# Mutations in a minibinder designed against a Paraburkholderia NIPSNAP protein

Target, a NIPSNAP protein from Paraburkholderia (possibly one domain of it): MFYELRTYICTPGRLHAVAERFEHPVLGIFHELGIQTIGFWTTEADSKSELIYLLKWNSEAERAEKMGAFLKDPRWLEAKLSSERDGPIVESFSAKTLTPTTFSALR

Starting minibinder, 78 residues: SSAELSALGYKLLQLFEDGNYKEFMELLEKALKENGVSEKDFEKYKKKAAKYQKKKDKDKIIYLINEVLENMEELAKK

A model of the two together, with the target as the first chain:
């Protein structure tokens, strides 16, 4: 079991578009696939617009299977095409796998 | 460019959704040729597009558009 912290650095001025795409359809697809979402956050510190979210995985096999299914979902593919019709809305993406400490409330 | 490919994908989907199937096929074939897609892949995509369009299978059209854009993106890296 581990957590995955995912960070999108948004194209300037497009944070709302990224957040809207997560609200519809991405969260619904995650729910249907059984992907455990802990939270979604935004920040605009240091003149950067970011959307950050935390997922919980029981195993790497689960992550690979469910993220693989998400990336091939036609609702996701359609939303990506639509939201990016005037160009990309995400400049870069990063991910970190996290192991909770024994004192973390999220274990 | 990444922006041009995204705009192409969106336009292909809009043509299909609007029922402009002739224009859809014309734009698809033109884009495949202009972006240097192999003859083998061109024939594969053309056959798939015709089949899915005839059945009006939007989900498979979306899959096809994504596959085509990925092929073109890989070619552009070379």
């Amino acid at each position: 079991m581990f957590y995955e912290l995912r960070t999108y650095i948004c194209t300037p001025g497009r944070l709302h578009a990224v957040a809207e795409r997560f609200e519809h359809p991405v969260l619904g697809i995650f729910h249907e696939l059984g992907i455990q979402t802990i939270g979604f956050w935004t920040t605009e510190a240091d003149s950067k617009s970011e959307l950050i979210y935390l997922l919980k995985w029981n195993s790497e096999a689960e992550r690979a299977e469910k993220m693989g299914a998400f990336l091939k979902d036609p609702r996701w593919l359609e939303a990506k095409l639509s939201s990016e019709r005037d160009g990309p809305i995400v400049e870069s993406f990063s991910a970190k796998t996290l192991t909770p400490t024994t004192f973390s409330a999220l274990r | 460019s990444s922006a041009e490919l995204s705009a192409l994908g969106y336009k292909l989907l809009q043509l299909f959704e609007d029922g402009n199937y002739k224009e859809f096929m014309e734009l698809l074939e033109k884009a495949l040729k202009e972006n240097g897609v192999s003859e083998k892949d061109f024939e594969k995509y053309k056959k798939k597009a015709a089949k899915y369009q005839k059945k009006k299978d939007k989900d498979k059209i979306i899959y096809l558009i994504n596959e085509v854009l990925e092929n073109m993106e890989e070619l552009a890296k070379k």

The site on the target was a helical stretch carrying Lys72, Pro74, Leu77, Glu78, Leu81, Ser82 and Glu84, followed by a loop from Arg85 to Pro88. Pro74, Leu77 and Leu81 offered a nonpolar surface, bordered by charged and polar side chains. The binder faced it with helices 1 and 4. All structures and effects on binding described here were computed, and none was measured.

Every mutation was in the binder. Each mutant was built on and compared with the parent sequence, meaning the best design up to that point.

Mutant 1. D59F/N66E changed two residues of helix 4, where Asp59 had rested against target Pro74 and Asn66 against target Leu77. Binding was predicted to stay about the same, and the parent sequence was kept. Phe59 and Glu66 met the same partners as before. An aromatic ring can stack well on proline, but this pair of changes brought no net gain.

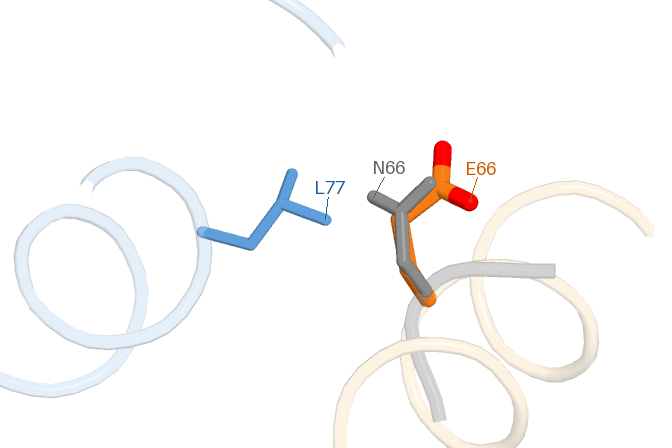
N66E beside target Leu77, with the old side chain in gray, the new one in orange and the target in blue. Dashes in these pictures mark polar contacts in a single prediction; the text follows the consensus of the predictions, so the two can differ.

Mutant 2. Y10H/L69M replaced Tyr10 of helix 1, which lay against target Ser82 and Arg85, and Leu69 of helix 4, which grazed target Leu81. The calculation disfavored the pair, and it was dropped. His10 kept both of tyrosine's partners, while Met69 made no lasting contact. The smaller ring may have covered Arg85 less well, though the methionine could also have been responsible.

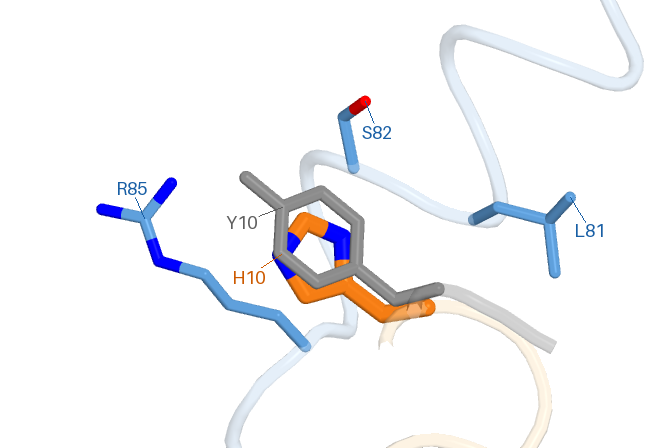
Y10H with target Leu81, Ser82 and Arg85.

Mutant 3. Y10K/L13S altered helix 1 at Tyr10, next to target Ser82 and Arg85, and at Leu13, which leaned on target Glu78. This was predicted to diminish binding sharply and was not kept. The binder could no longer be placed reliably on the target. Lysine would bring a positive charge near Arg85 and serine would remove most of leucine's nonpolar surface, so either could have contributed.

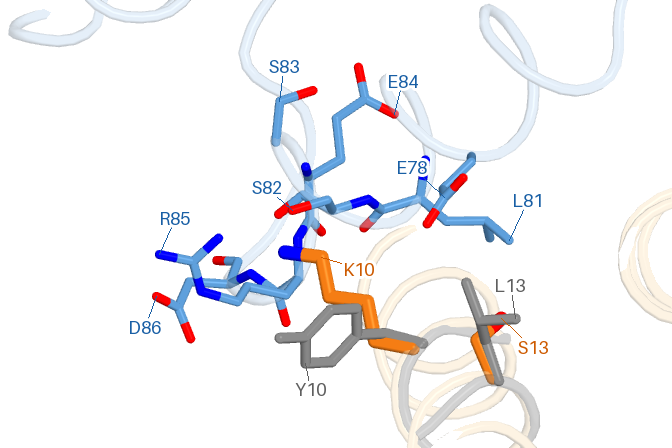
Y10K/L13S overlaid on the parent's pose, near target Glu78, Leu81, Ser82 and Arg85.

Mutant 4. In D59L/L69M, the residues replaced were Asp59, on target Pro74, and Leu69, at the fringe of target Leu81. The changes were expected to hurt, so the parent sequence stood. Leu59 still sat on Pro74 and Met69 brushed Leu81, leaving the contacts with no explanation for the loss. L69M was common to this mutant and mutant 2, which cast suspicion on it, but it was never tested alone.

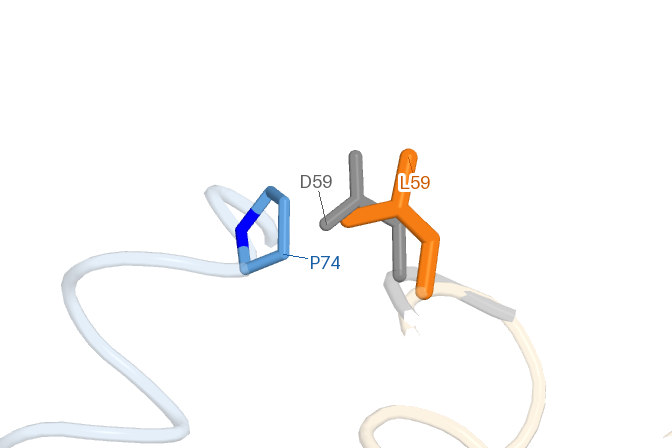
D59L next to target Pro74.

Mutant 5. L13Q/I62M exchanged Leu13, beside target Glu78, and Ile62, which sat in the middle of the site against target Pro74, Leu77 and Glu78. A large weakening of binding was predicted, and the mutant was discarded. No dependable binding arrangement emerged. Glutamine made position 13 polar, while methionine replaced a compact, branched side chain with a long, flexible one. Both plausibly loosened the nonpolar packing.

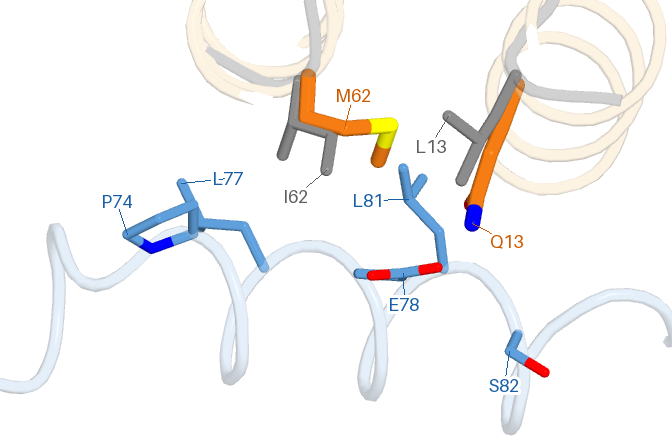
L13Q/I62M superimposed on the parent's pose, with target Pro74, Leu77, Glu78, Leu81 and Ser82.

Mutant 6. D59A/Y63V shortened two side chains on helix 4. Asp59 had touched target Pro74, and Tyr63 had lain on target Leu77 while hydrogen bonding to the backbone of target Lys72. The calculation favored this mutant, and it became the parent sequence. Ala59 stayed on Pro74, whereas Val63 gave up the hydrogen bond and only skimmed Lys72, Pro74 and Leu77. That bond was evidently dispensable. Removing a charge beside the proline, or bulk at position 63, may have let the helix settle more comfortably.

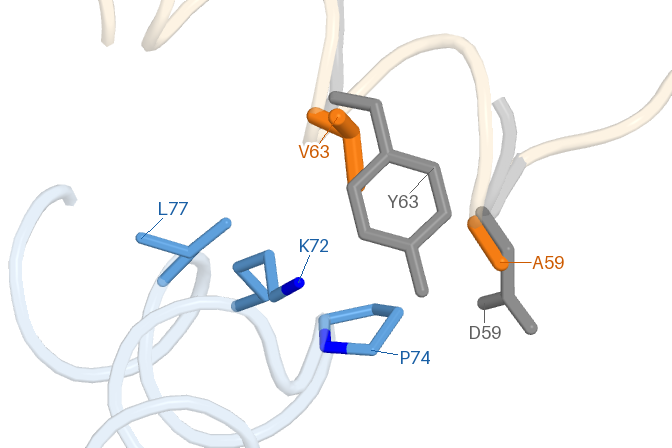
D59A/Y63V facing target Lys72, Pro74 and Leu77.

Mutant 7. I62Q/N66H substituted Ile62, now against target Leu77 and Glu78, and Asn66, also against Leu77. The pair was expected to hurt considerably and was left behind. The position of the binder became uncertain. Glutamine probably suited the nonpolar center of the site poorly, and the histidine ring may have fitted awkwardly beside Leu77.

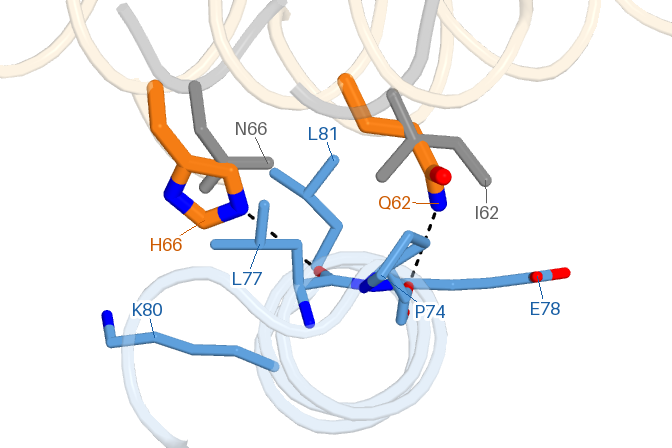
I62Q/N66H with target Pro74, Leu77, Glu78 and Leu81.

Mutant 8. A7K/E43K introduced two lysines. Ala7 on helix 1 had been in slight contact with target Arg85, and Glu43 on helix 3 had no regular partner on the target. Together they were predicted to boost binding, and both passed into the parent sequence. Lys7 reached lightly to target Arg85 and Asp86, while Lys43 stayed clear of the interface. Attraction to Asp86 was a possible cause, although no salt bridge was seen. The binder's more positive overall charge could also have mattered.

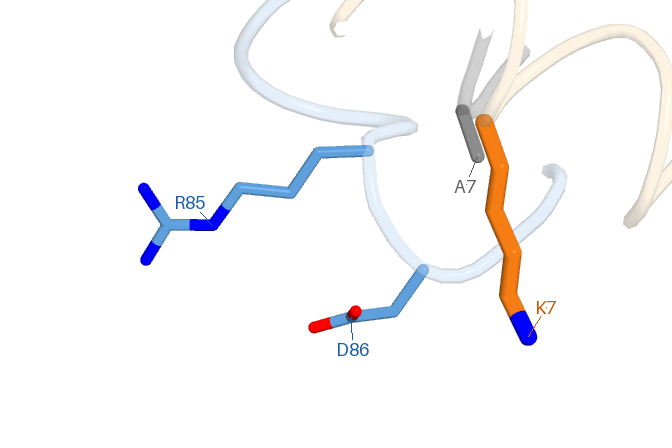
A7K near target Arg85 and Asp86.

Mutant 9. G9F/A59F put phenylalanines in place of Gly9 on helix 1, which only just reached target Leu81, and Ala59, on target Pro74. The calculation strongly disfavored the result, and neither change was retained. It gave no trustworthy placement of the binder. Phe59 had been tolerated in mutant 1, albeit in a different background, so crowding at position 9 seemed the likelier cause. A glycine in a helix often marks a spot with little room for a side chain.

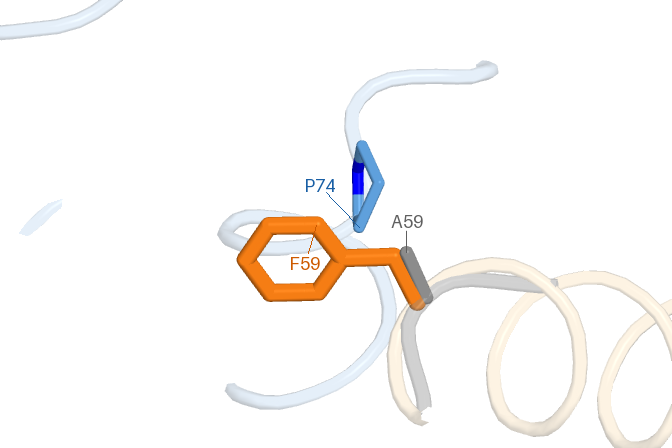
A59F beside target Pro74.

Mutant 10. Y10M/K58Y removed Tyr10 from target Ser82 and Arg85, and removed Lys58 of helix 4, which formed a salt bridge with target Glu78. Binding was predicted to weaken greatly, and the parent sequence was unchanged. The complex could not be modelled with confidence. Methionine lacks tyrosine's flat ring and tyrosine lacks lysine's charge, so two useful interactions may have been lost at once.

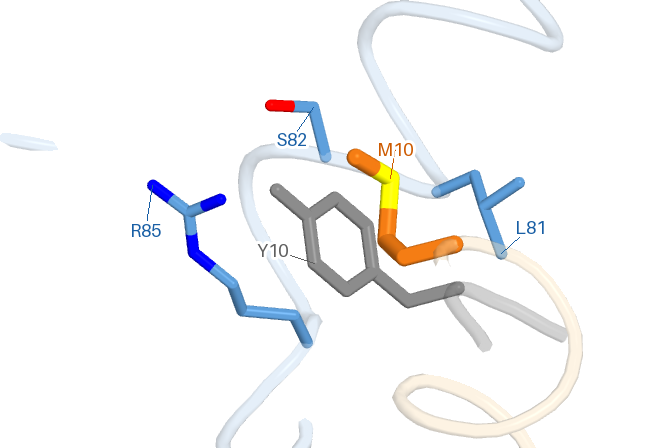
Y10M with target Leu81, Ser82 and Arg85.

Mutant 11. S6E/G9I enlarged two small residues of helix 1: Ser6, which nestled against target Glu84 and Gly87, and Gly9, at the edge of target Leu81. These mutations were predicted to diminish binding severely and were set aside. No convincing bound position was found. Glu6 would put a negative charge near target Glu84 and Asp86, and Ile9, like Phe9 before it, may have been too large for the space.

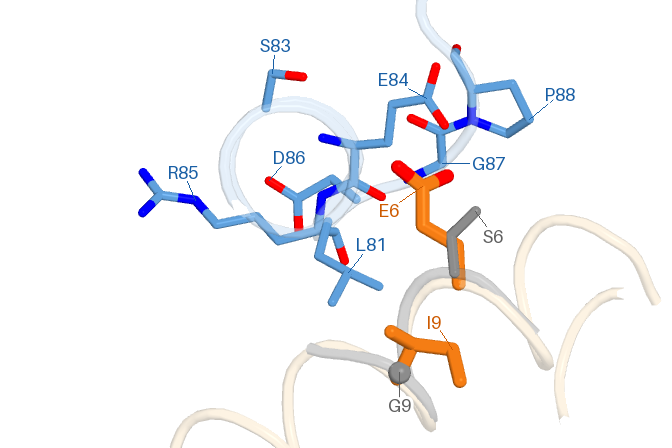
S6E/G9I laid onto the parent's pose, with target Leu81 and the stretch from Glu84 to Pro88.

Mutant 12. Q14K/K48D/I62V/N66S combined four changes. Gln14 on helix 1 and Lys48 on helix 3 had no persistent contact with the target, while Ile62 touched target Leu77 and Glu78, and Asn66 touched Leu77. The set was expected to help, and all four entered the parent sequence. Lys14 and Asp48 remained off the interface. Val62 met Pro74 as well as Leu77 and Glu78, Ser66 stayed on Leu77, and the binder's Leu13 now packed against target Leu81. The shorter side chains may have allowed a closer fit, with valine keeping isoleucine's branched, nonpolar character, but no single change could be credited.

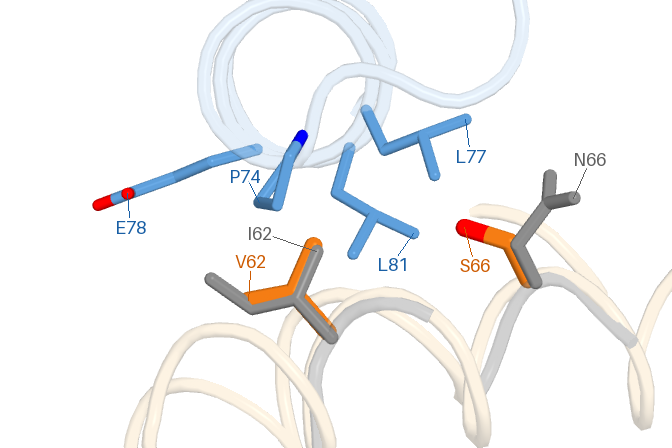
I62V/N66S against target Pro74, Leu77, Glu78 and Leu81.

Mutant 13. K58Y/S66I replaced Lys58, the salt bridge partner of target Glu78, and Ser66, on target Leu77. The pair was heavily disfavored by the calculation and went no further. Tyr58 lay against Glu78 and hydrogen bonded to it, and Ile66 touched both Leu77 and Leu81. The added contacts thus did not make a better design. A neutral hydrogen bond was probably a poor substitute for the charge pair, and isoleucine may have fitted less well than serine.

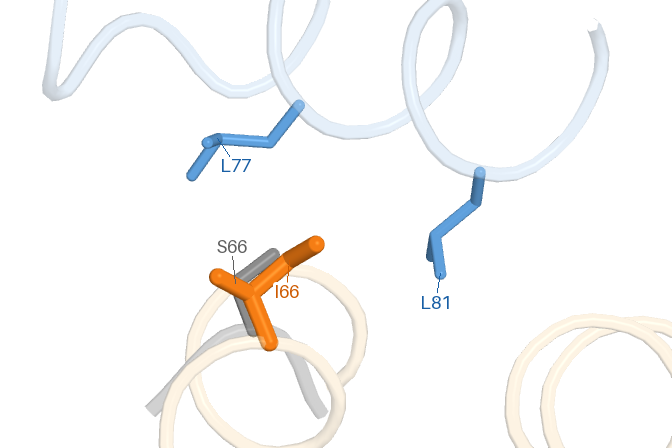
S66I with target Leu77 and Leu81.

Mutant 14. Y10D/A59F/V63Y/S66F changed Tyr10, on target Ser82 and Arg85, along with Ala59, on target Pro74, and Val63 and Ser66, both on target Leu77. It was expected to hurt binding badly, so the parent sequence remained. The binder had no well-defined position on the target. Although aspartate could in principle pair with Arg85, it removed the ring at position 10. Three new aromatic side chains may also have overfilled the face of helix 4.

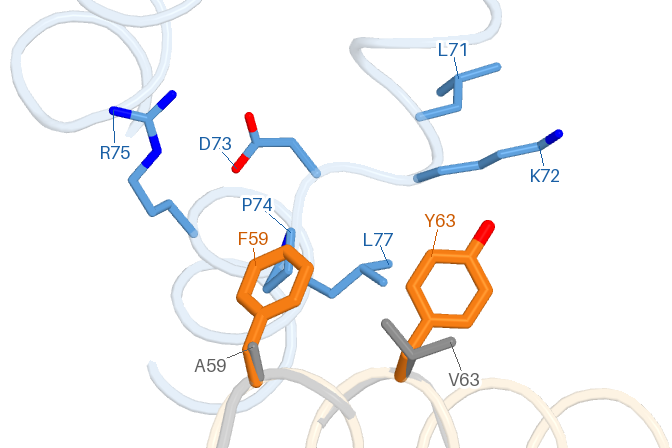
A59F/V63Y overlaid on the parent's pose, near target Lys72, Pro74 and Leu77.

Mutant 15. L13S/A59L swapped out Leu13, which covered target Leu81, and Ala59, on target Pro74. A steep drop in binding was predicted, and the mutant was not adopted. Ser13 scarcely reached Leu81, while Leu59 kept the contact with Pro74. Loss of the leucine-to-leucine packing was a likely reason, in line with the other polar replacements at position 13, although Leu59 had also appeared in the disfavored mutant 4.

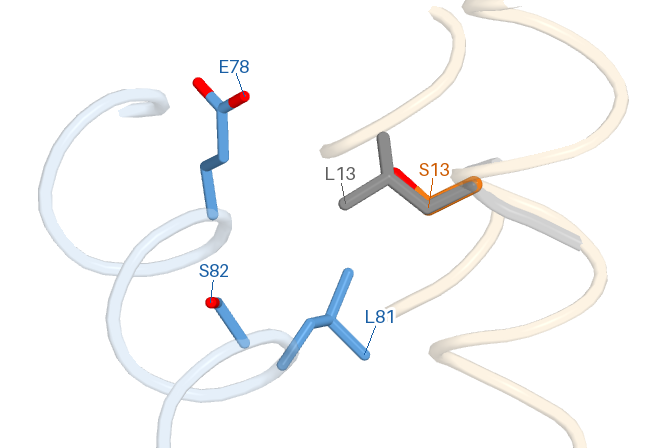
L13S with target Glu78, Leu81 and Ser82.

Mutant 16. Y10R/K58E replaced Tyr10, against target Ser82 and Arg85, and Lys58, paired with target Glu78. The mutations were predicted to weaken binding markedly and were not carried forward. The modelled binding arrangement was unreliable. Each probably set like charges together, Arg10 near Arg85 and Glu58 near Glu78, besides removing the ring and the salt bridge.

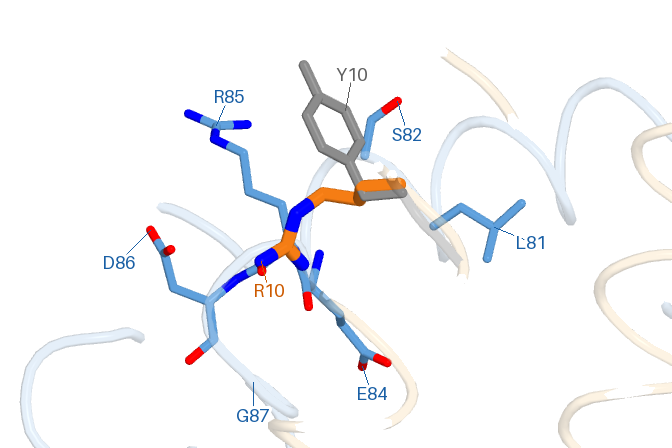
Y10R superimposed on the parent's pose, with target Leu81, Ser82, Glu84 and Arg85.

The best design overall was mutant 12, which carried A7K/Q14K/E43K/K48D/D59A/I62V/Y63V/N66S relative to the start. The calculation favored it by a wide margin over the starting design and gave a confident interface.

Final sequence: SSAELSKLGYKLLKLFEDGNYKEFMELLEKALKENGVSEKDFKKYKKDAAKYQKKKDKAKIVVLISEVLENMEELAKK

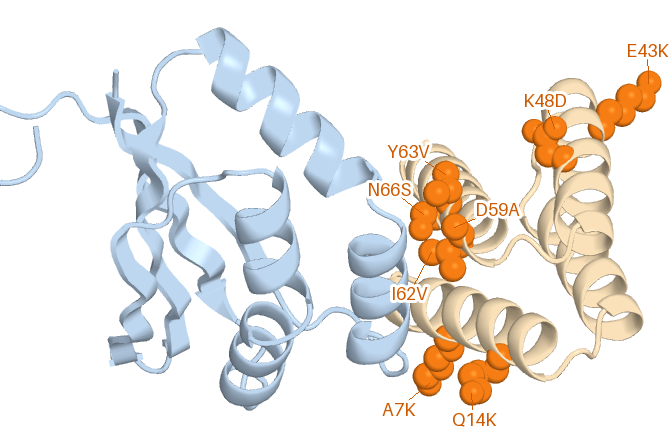
The final complex, with the target in pale blue, the binder in pale orange and the side chains that differ from the start as orange spheres.

Along the target's helix, the predictions favored compact side chains on binder helix 4: Ala59 on Pro74, Val62 across Pro74, Leu77 and Glu78, and Val63 and Ser66 on Leu77. Target Leu81 was covered by the binder's nonpolar Leu13 and Ile65, the latter never varied. Target Glu78 was best matched by the positive charge of Lys58. The binder's Glu17 remained close to that same glutamate, a possible repulsion that went untested.

Toward the target's loop, the predictions favored the aromatic Tyr10 against Ser82 and Arg85, a small Ser6 against Glu84 and Gly87, and Lys7 beside Asp86, with the binder's Ser2 resting on Pro88. They disfavored every mutant that replaced Tyr10 or Lys58, made position 13 polar, enlarged Gly9, or put methionine at 69 or methionine or glutamine at 62. Added bulk at positions 59 and 66 was at best neutral. Because mutations always came in groups, these preferences were inferred from combinations, but together they pointed to a close fit of small and nonpolar side chains, held between a tyrosine ring and a salt bridge.